# A nanobody against a bacterial response regulator

The surface this nanobody covered was a helical patch on a response regulator from a bacterial two-component system. Two helical stretches came together there, presenting greasy side chains bordered by charged and polar ones. All structures and outcomes described here were computed, and none was measured in the laboratory.

Target sequence: MGNETVHVIIIDDEDMVRINLADFLEDEGYVVSHVKSGEEGLELIKKQAYNVAIVDMRLPGIDGNTFILKACAVQPALKYLIHTGSADYTLPEELKMLGICPASILYKPVQDMDIIKAGVVNLLR

Starting nanobody: DVQLVESGGGLVQPGGSLRLSCAASESIAGIGILAWYRQGPGEQRELVAVITDDGIAFYADSVKGRFTISRDNAKNMVYLLMSNLRPEDTAVYYCNRNSDGPWGQGTQVTVSS

Predicted starting complex, target first:
Amino acid sequence: MGNETVHVIIIDDEDMVRINLADFLEDEGYVVSHVKSGEEGLELIKKQAYNVAIVDMRLPGIDGNTFILKACAVQPALKYLIHTGSADYTLPEELKMLGICPASILYKPVQDMDIIKAGVVNLLR
Amino acid sequence: DVQLVESGGGLVQPGGSLRLSCAASESIAGIGILAWYRQGPGEQRELVAVITDDGIAFYADSVKGRFTISRDNAKNMVYLLMSNLRPEDTAVYYCNRNSDGPWGQGTQVTVSS
């Protein structure tokens, strides 16, 4: 087998956050897709495989919780890193049911982008 | 905002079946997730099943293969079809859009050996 490239999808409606994160992860060697809504994210997930989704929980249209549940049905192997601006966010039971753990939650703003990379690496171990 | 009222509980023998209903006071078509929870005697409330607005369902391991969640957006109803009931399924069952409440009165299911 040859080397496998890690594919990341970012779902975040805040342009500066989304684009800066995408640029950082591309510089780290990941192949990155990014969209502004859960609906657009589901359309991409139907077309190609991803290893990790970085999901903002407050989105226009369907929220991040709904996105993750629907995305899991399309790509069961997809891993999730939750990237939220809600400081009081705790992992809801429906996501715990999918095996997502609290260590996958990163609260905005993330002081050091290497923390996000470490989160991605940890999800893929 | 949306009031959710549970019904359909009762006393049933092990191996029996029940269908629970959840009637919404307003349209549920725009509600992305609806779920059934239960709370047994002396236990914490737990998620039983969840269904998305387009019909994708997930289940707790303890009920997989025995329970079926469904929703009818046109009738503003959520259902839980419970089959092969066991004594450990005895609980008050609640329908809600999230795990934080507020909670209705629920509907009691008692599986008596």

Numbering runs sequentially along each chain, without an antibody scheme. One target helix supplied Asn65, Thr66, Leu69, Lys70 and Ala73, and the other Glu93, Glu94, Met97 and Leu98. The nanobody met them mainly through CDR2, helped by CDR1 and framework Leu47. Each design was compared with the reference, the best sequence up to that point. Substitutions always belong to the nanobody.

## 1. Ile33Thr + Ile56Pro + Tyr59Lys

We began with substitutions in two loops. CDR1's Ile33 lay against target Asn65, Thr66 and Leu69. In CDR2, Ile56 covered target Lys70 and Ala73, while Tyr59 grazed Met97.

The design ranked lower than the start and could not be placed reliably on the target. Lost hydrophobic surface or a proline-strained loop might have been responsible, but the effects could not be separated.

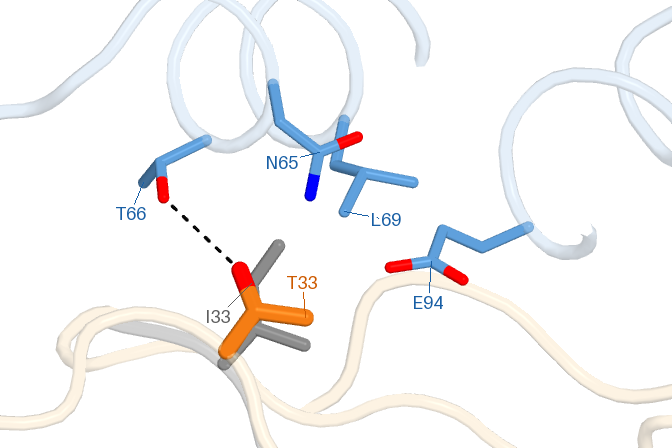
Ile33Thr near Asn65, Thr66, Leu69 and Glu94, with the old side chain gray, the new one orange and target residues blue. The close-ups each come from a single predicted structure, whose polar contacts are dashed; the description keeps to bonds found in a majority of the models.

## 2. Ser99Leu

Here leucine replaced a CDR3 serine that had no lasting contact with the target.

Predicted affinity decreased, and the binding mode became uncertain. The contacts offered no explanation.

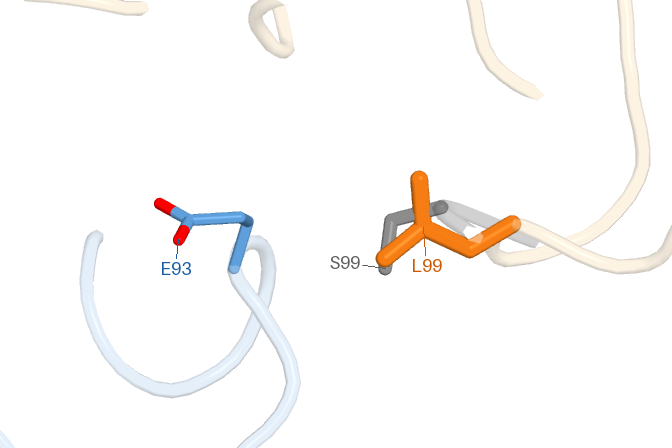
Ser99Leu beside target Glu93.

## 3. Phe58His

CDR2's Phe58, which rested against target Leu69 and Leu98, became histidine, a smaller, polar aromatic.

This design was predicted to bind far better and became the reference. His58 kept both leucine contacts and added a hydrogen bond to the backbone of Leu69. Nearby, the nanobody's Val50 gained contact with Leu69 and Met97. The imidazole probably succeeded by retaining a flat face for the leucines while offering a polar anchor that phenylalanine lacks.

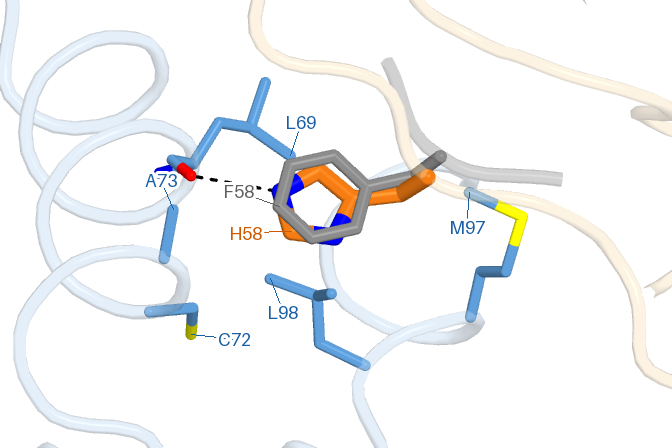
Phe58His among target Leu69, Cys72, Ala73, Met97 and Leu98.

## 4. Ile33Phe + Asp54Asn + Ile56Ala

In the new reference, Ile33 touched target Asn65 and Leu69, Asp54 formed a salt bridge with Lys70, and Ile56 covered Lys70 and Ala73. These residues were respectively enlarged, neutralized and shortened.

The calculation strongly disfavored the combination, and no dependable arrangement emerged. Crowding, lost charge and lost packing were all possible causes.

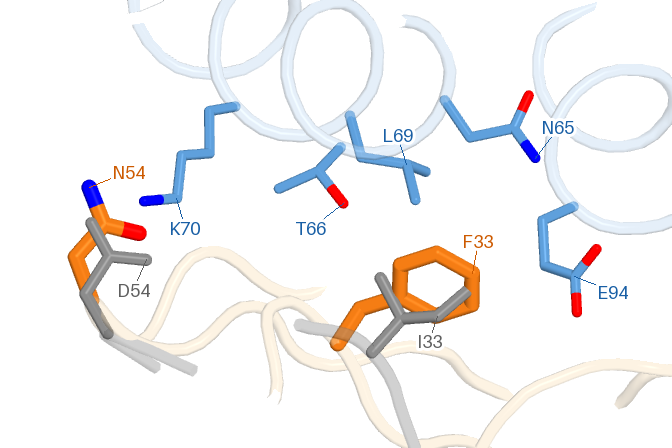
Ile33Phe + Asp54Asn with target Asn65, Thr66, Leu69, Lys70 and Glu94.

## 5. Val50Phe

CDR2's Val50 sat between the helices, touching target Leu69, Glu94 and Met97. This substitution put an aromatic ring there.

Predicted affinity fell sharply, leaving the nanobody's position unresolved. Although the surroundings were largely greasy, the space probably could not hold a ring.

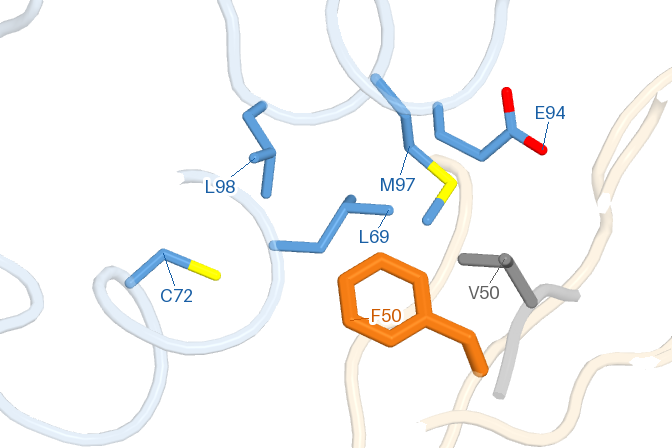
Val50Phe amid target Leu69, Cys72, Glu94, Met97 and Leu98.

## 6. Asp53Trp

Like its neighbor Asp54, Asp53 formed a salt bridge with target Lys70. It was exchanged for tryptophan.

The design ranked far lower, without a trustworthy model of the complex. An indole cannot balance lysine's charge, and its bulk may have added to the cost.

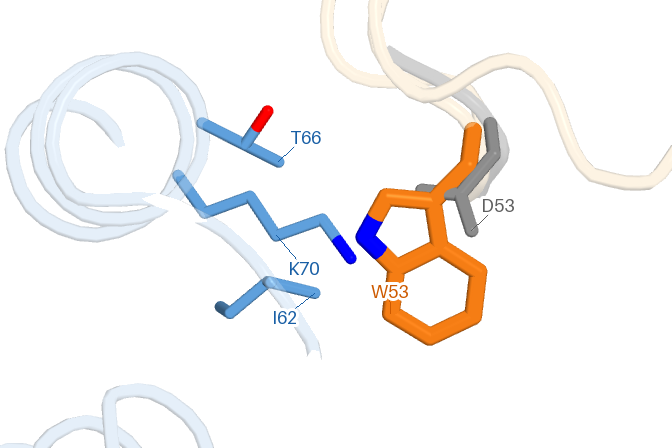
Asp53Trp, laid onto the reference pose, near target Ile62, Thr66 and Lys70.

## 7. Asp54Gly + Ile56Val + Ser99Gly

Each substitution shortened a side chain. Asp54 had paired with target Lys70, Ile56 had touched Lys70 and Ala73, and Ser99 had no steady partner.

Binding was predicted to be much worse, and the placement was unclear. The missing carboxylate was a plausible cause, although the glycines might also have loosened their loops.

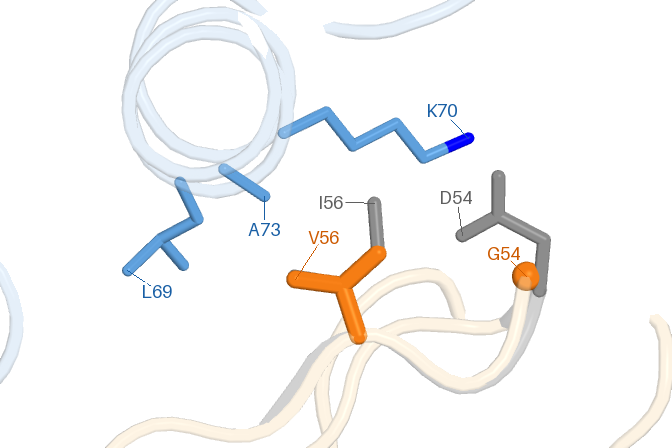
Ile56Val + Asp54Gly, overlaid on the reference pose, with target Leu69, Lys70 and Ala73.

## 8. Val50Leu + His58Pro + Ser99Asp

Val50, against target Leu69, Glu94 and Met97, grew by a carbon. His58, which touched Leu69 and Leu98 and bonded to the former's backbone, became proline. Ser99, clear of the target, became acidic.

This design ranked far below the reference and found no convincing fit. Proline could not supply histidine's hydrogen bond, though the other substitutions may have contributed.

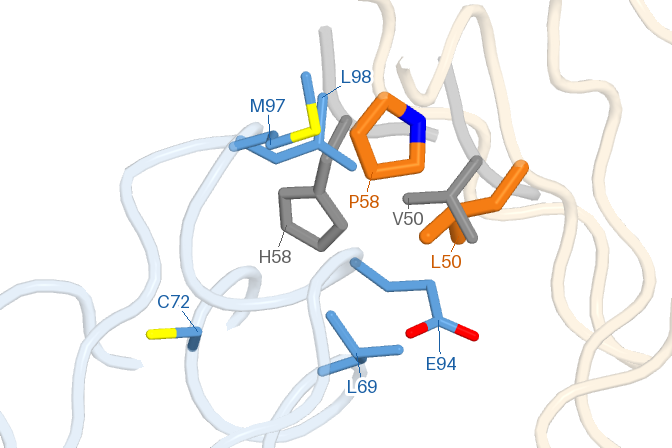
Val50Leu + His58Pro near target Leu69, Cys72, Glu94, Met97 and Leu98.

## 9. Thr52Trp

Next, CDR2's Thr52, a small residue lying against target Lys70, gave way to tryptophan.

The calculation heavily disfavored it and settled on no clear orientation. So large a ring may have pushed the loop away from the helix.

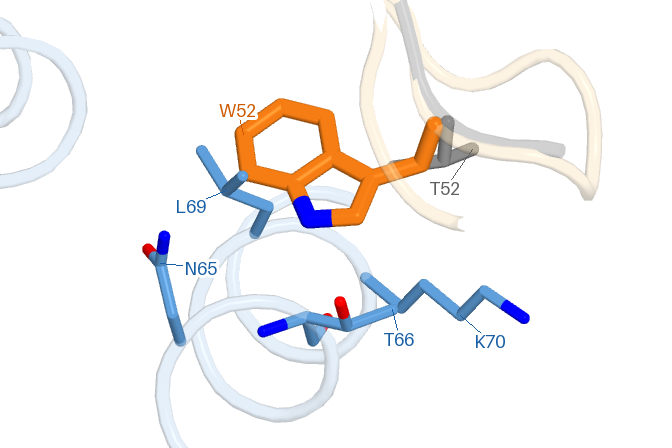
Thr52Trp, placed on the reference pose, with target Asn65, Thr66, Leu69 and Lys70.

## 10. Thr52Asp

The same threonine became aspartate, putting another negative charge beside target Lys70.

Predicted affinity dropped steeply, and the complex was poorly defined. Size alone therefore could not explain this position. The new charge may have been partly buried, or repelled by the nanobody's Asp53 and Asp54.

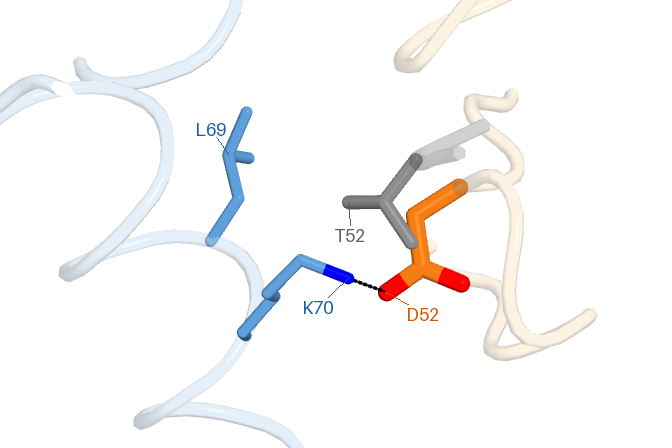
Thr52Asp beside target Leu69 and Lys70.

## 11. Asp54Asn

Asp54 both leaned on target Lys70 and formed a salt bridge with it. Asparagine, introduced alone, kept the shape without the charge.

The design was predicted to bind far worse, with no reliable placement. Such a conservative substitution pointed to the charge itself as important, and could have sufficed to explain design 4.

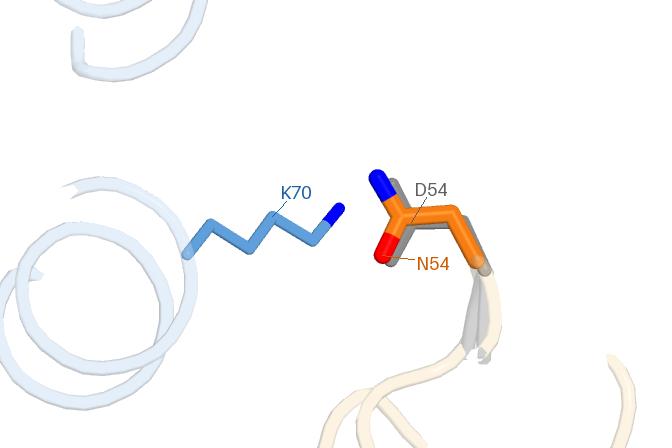
Asp54Asn, superimposed on the reference pose, facing target Lys70.

## 12. Asp54Tyr

Tyrosine then replaced this partner of target Lys70, offering a ring that can lie along a lysine chain.

It too ranked far lower and left the binding mode in doubt. Aromatic surface apparently could not stand in for the salt bridge.

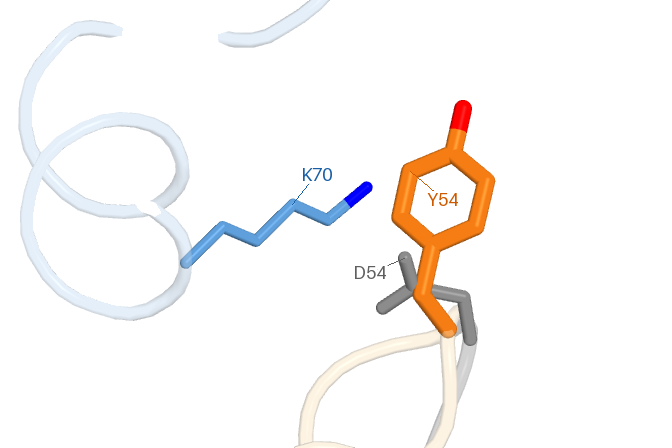
Asp54Tyr, laid onto the reference pose, next to target Lys70.

## 13. Gly32Asn

In CDR1, Gly32 only brushed target Thr66. Asparagine gave the position a small polar side chain.

Predicted affinity increased, and this design, still carrying His58, became the reference. Asn32 settled against Thr66. Its amide probably suited that polar edge of the site, although no specific hydrogen bond was identified.

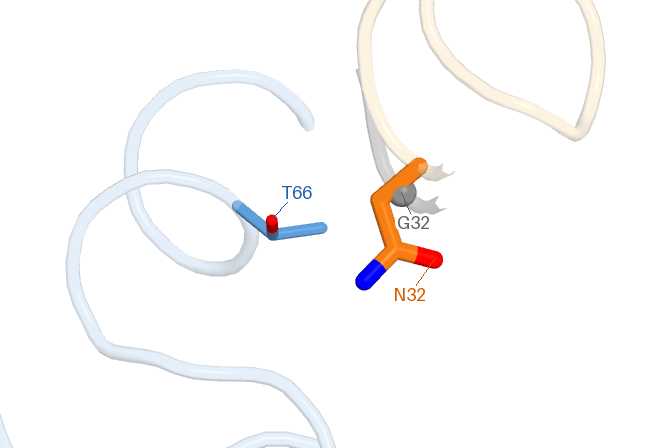
Gly32Asn beside target Thr66.

## 14. Ile33Met + Leu34Met + Tyr59Phe

By now Ile33 rested on target Leu69 alone. Its CDR1 neighbor Leu34 made no steady contact, and Tyr59 skimmed Met97.

The calculation favored this combination, and all three substitutions were carried forward. Met33 kept Leu69 and reached Glu94 on the other helix, while the nanobody's Thr52 gained contact with Leu69. Met34 stayed off the target, and Phe59 still only skimmed Met97. Methionine's flexible reach at position 33 was a possible explanation, but no design isolated it.

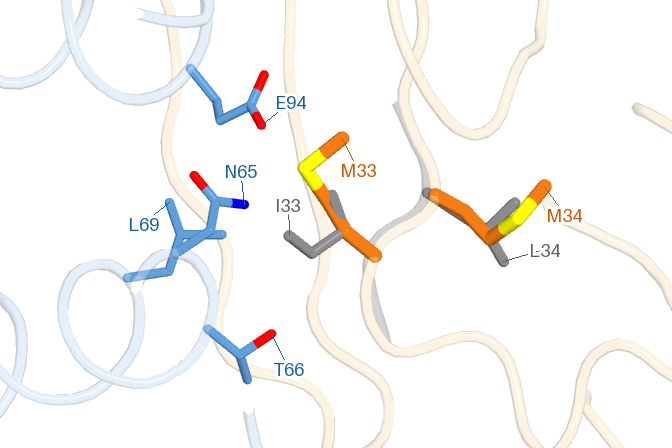
Ile33Met + Leu34Met with target Asn65, Thr66, Leu69 and Glu94.

## 15. Asn32Ala + Thr52Val + Ile56Val

Asn32 lay against target Thr66, Thr52 against Leu69 and Lys70, and Ile56 against Lys70 and Ala73. All became small hydrophobic residues.

The design ranked far lower. Ala32 scarcely reached Thr66, and Val56 kept Ala73 but lost Lys70. Val52 retained threonine's contacts, though without its hydroxyl. Thinner packing or lost polar groups might have accounted for the decline.

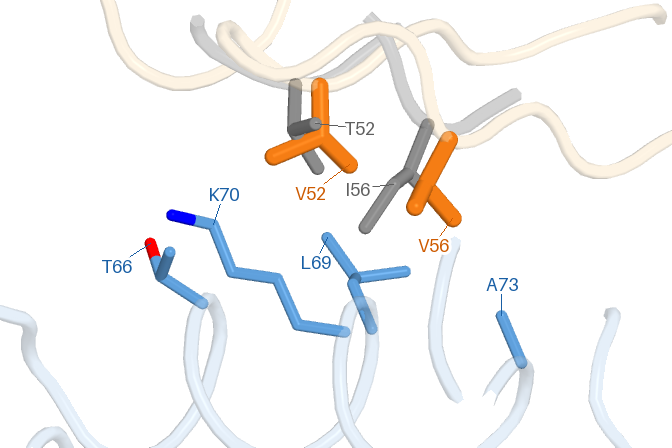
Thr52Val + Ile56Val against target Thr66, Leu69, Lys70 and Ala73.

## 16. Asn32Leu

Asn32, the partner of target Thr66, became leucine, similar in size but nonpolar.

Binding was predicted to be worse, even though Leu32 kept Thr66 and also reached target Ile62. Wider contact was not enough, which suggested that this edge preferred a polar group.

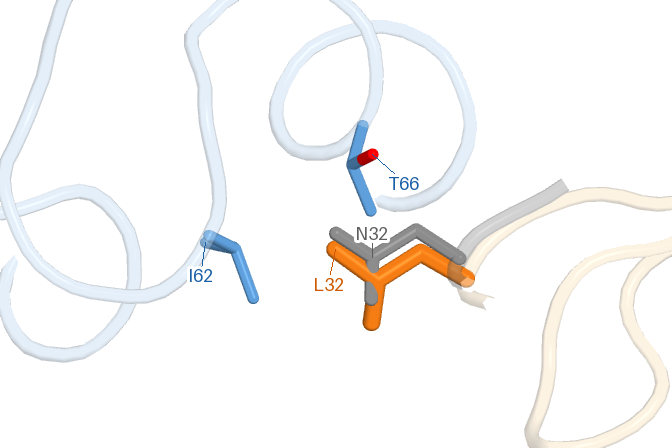
Asn32Leu near target Ile62 and Thr66.

## 17. Thr52Phe

Phenylalanine took the place of Thr52, which was touching target Leu69 and Lys70.

Predicted affinity decreased greatly, and the nanobody could not be positioned with confidence. Together with the tryptophan and aspartate results, this suggested a tight space suited to a small, uncharged residue.

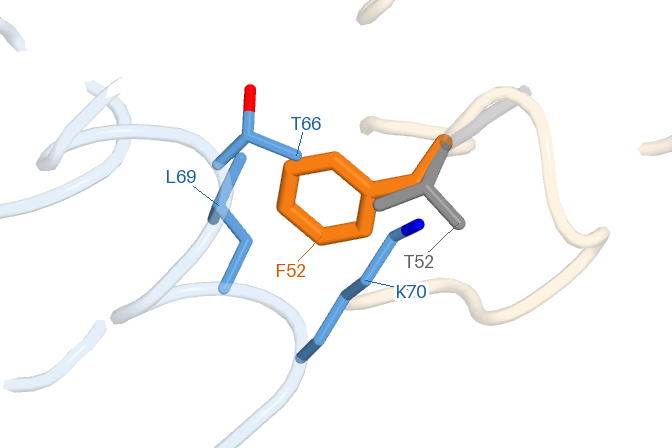
Thr52Phe, overlaid on the reference pose, with target Thr66, Leu69 and Lys70.

## 18. Val50Ser

Val50, which in this reference contacted target Met97, was made smaller and polar.

The substitution was strongly disfavored by the calculation and yielded no dependable complex. Serine probably gave up hydrophobic packing where phenylalanine had added too much bulk.

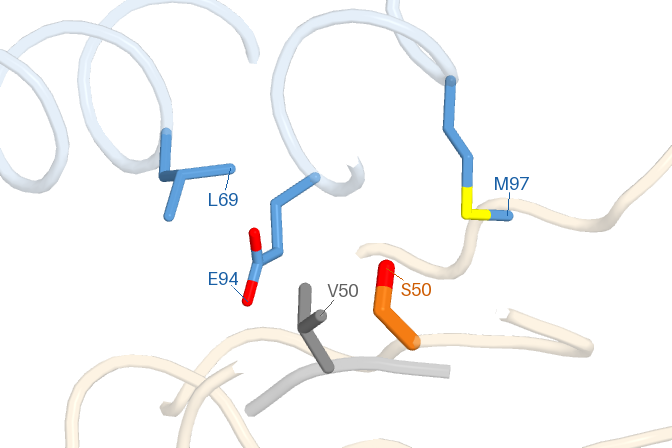
Val50Ser near target Leu69, Glu94 and Met97.

## 19. Ile56Val

Ile56, lying over target Lys70 and Ala73, was shortened by one carbon with no accompanying substitution.

The design ranked about the same, and the reference kept isoleucine. Val56 held Ala73 and let go of Lys70, so that contact seemed dispensable. The large losses in designs 7 and 15 therefore probably involved their other substitutions.

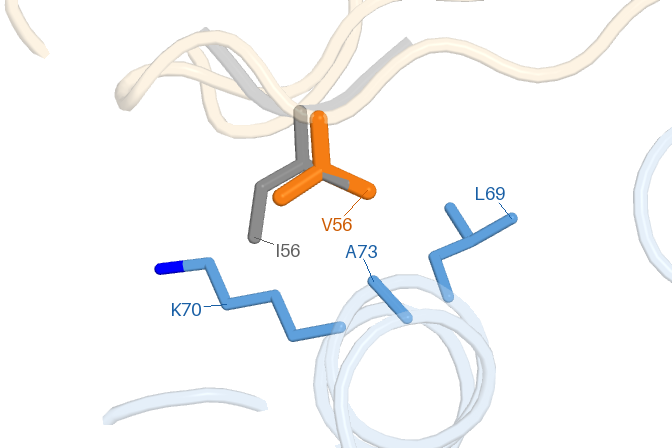
Ile56Val with target Leu69, Lys70 and Ala73.

## What the target asked of a binder

The best sequence was design 14, carrying Gly32Asn + Ile33Met + Leu34Met + Phe58His + Tyr59Phe. It was predicted to bind far better than the start, with moderate confidence in the modelled interface.

Final nanobody: DVQLVESGGGLVQPGGSLRLSCAASESIAGINMMAWYRQGPGEQRELVAVITDDGIAHFADSVKGRFTISRDNAKNMVYLLMSNLRPEDTAVYYCNRNSDGPWGQGTQVTVSS

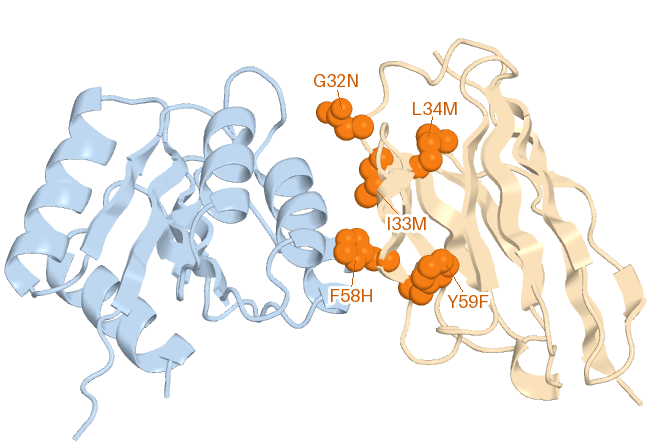
The final complex, with the target pale blue, the nanobody pale orange and side chains differing from the start as orange spheres.

The predictions favored an interface built around target Leu69 and Lys70. At Leu69, they preferred histidine at nanobody position 58, combining ring packing with a backbone hydrogen bond. At Lys70, they favored aspartates at both 53 and 54, with small, neutral threonine at 52.

Around these anchors, the calculations favored compact, hydrophobic valine at 50 against target Met97, isoleucine or valine at 56 over Ala73, and polar asparagine at 32 beside Thr66. Met33 bridged the helices, though it was favored only together with Met34 and Phe59. Framework Leu47 covered target Glu93, Glu94 and Met97, but was never varied.

The predictions argued against removing either aspartate's charge, adding charge at 52, placing bulky rings at 50 or 52, putting serine at 50, or putting leucine at 32 or 99. Overall, they favored side chains matched to their surroundings in size and polarity over added bulk.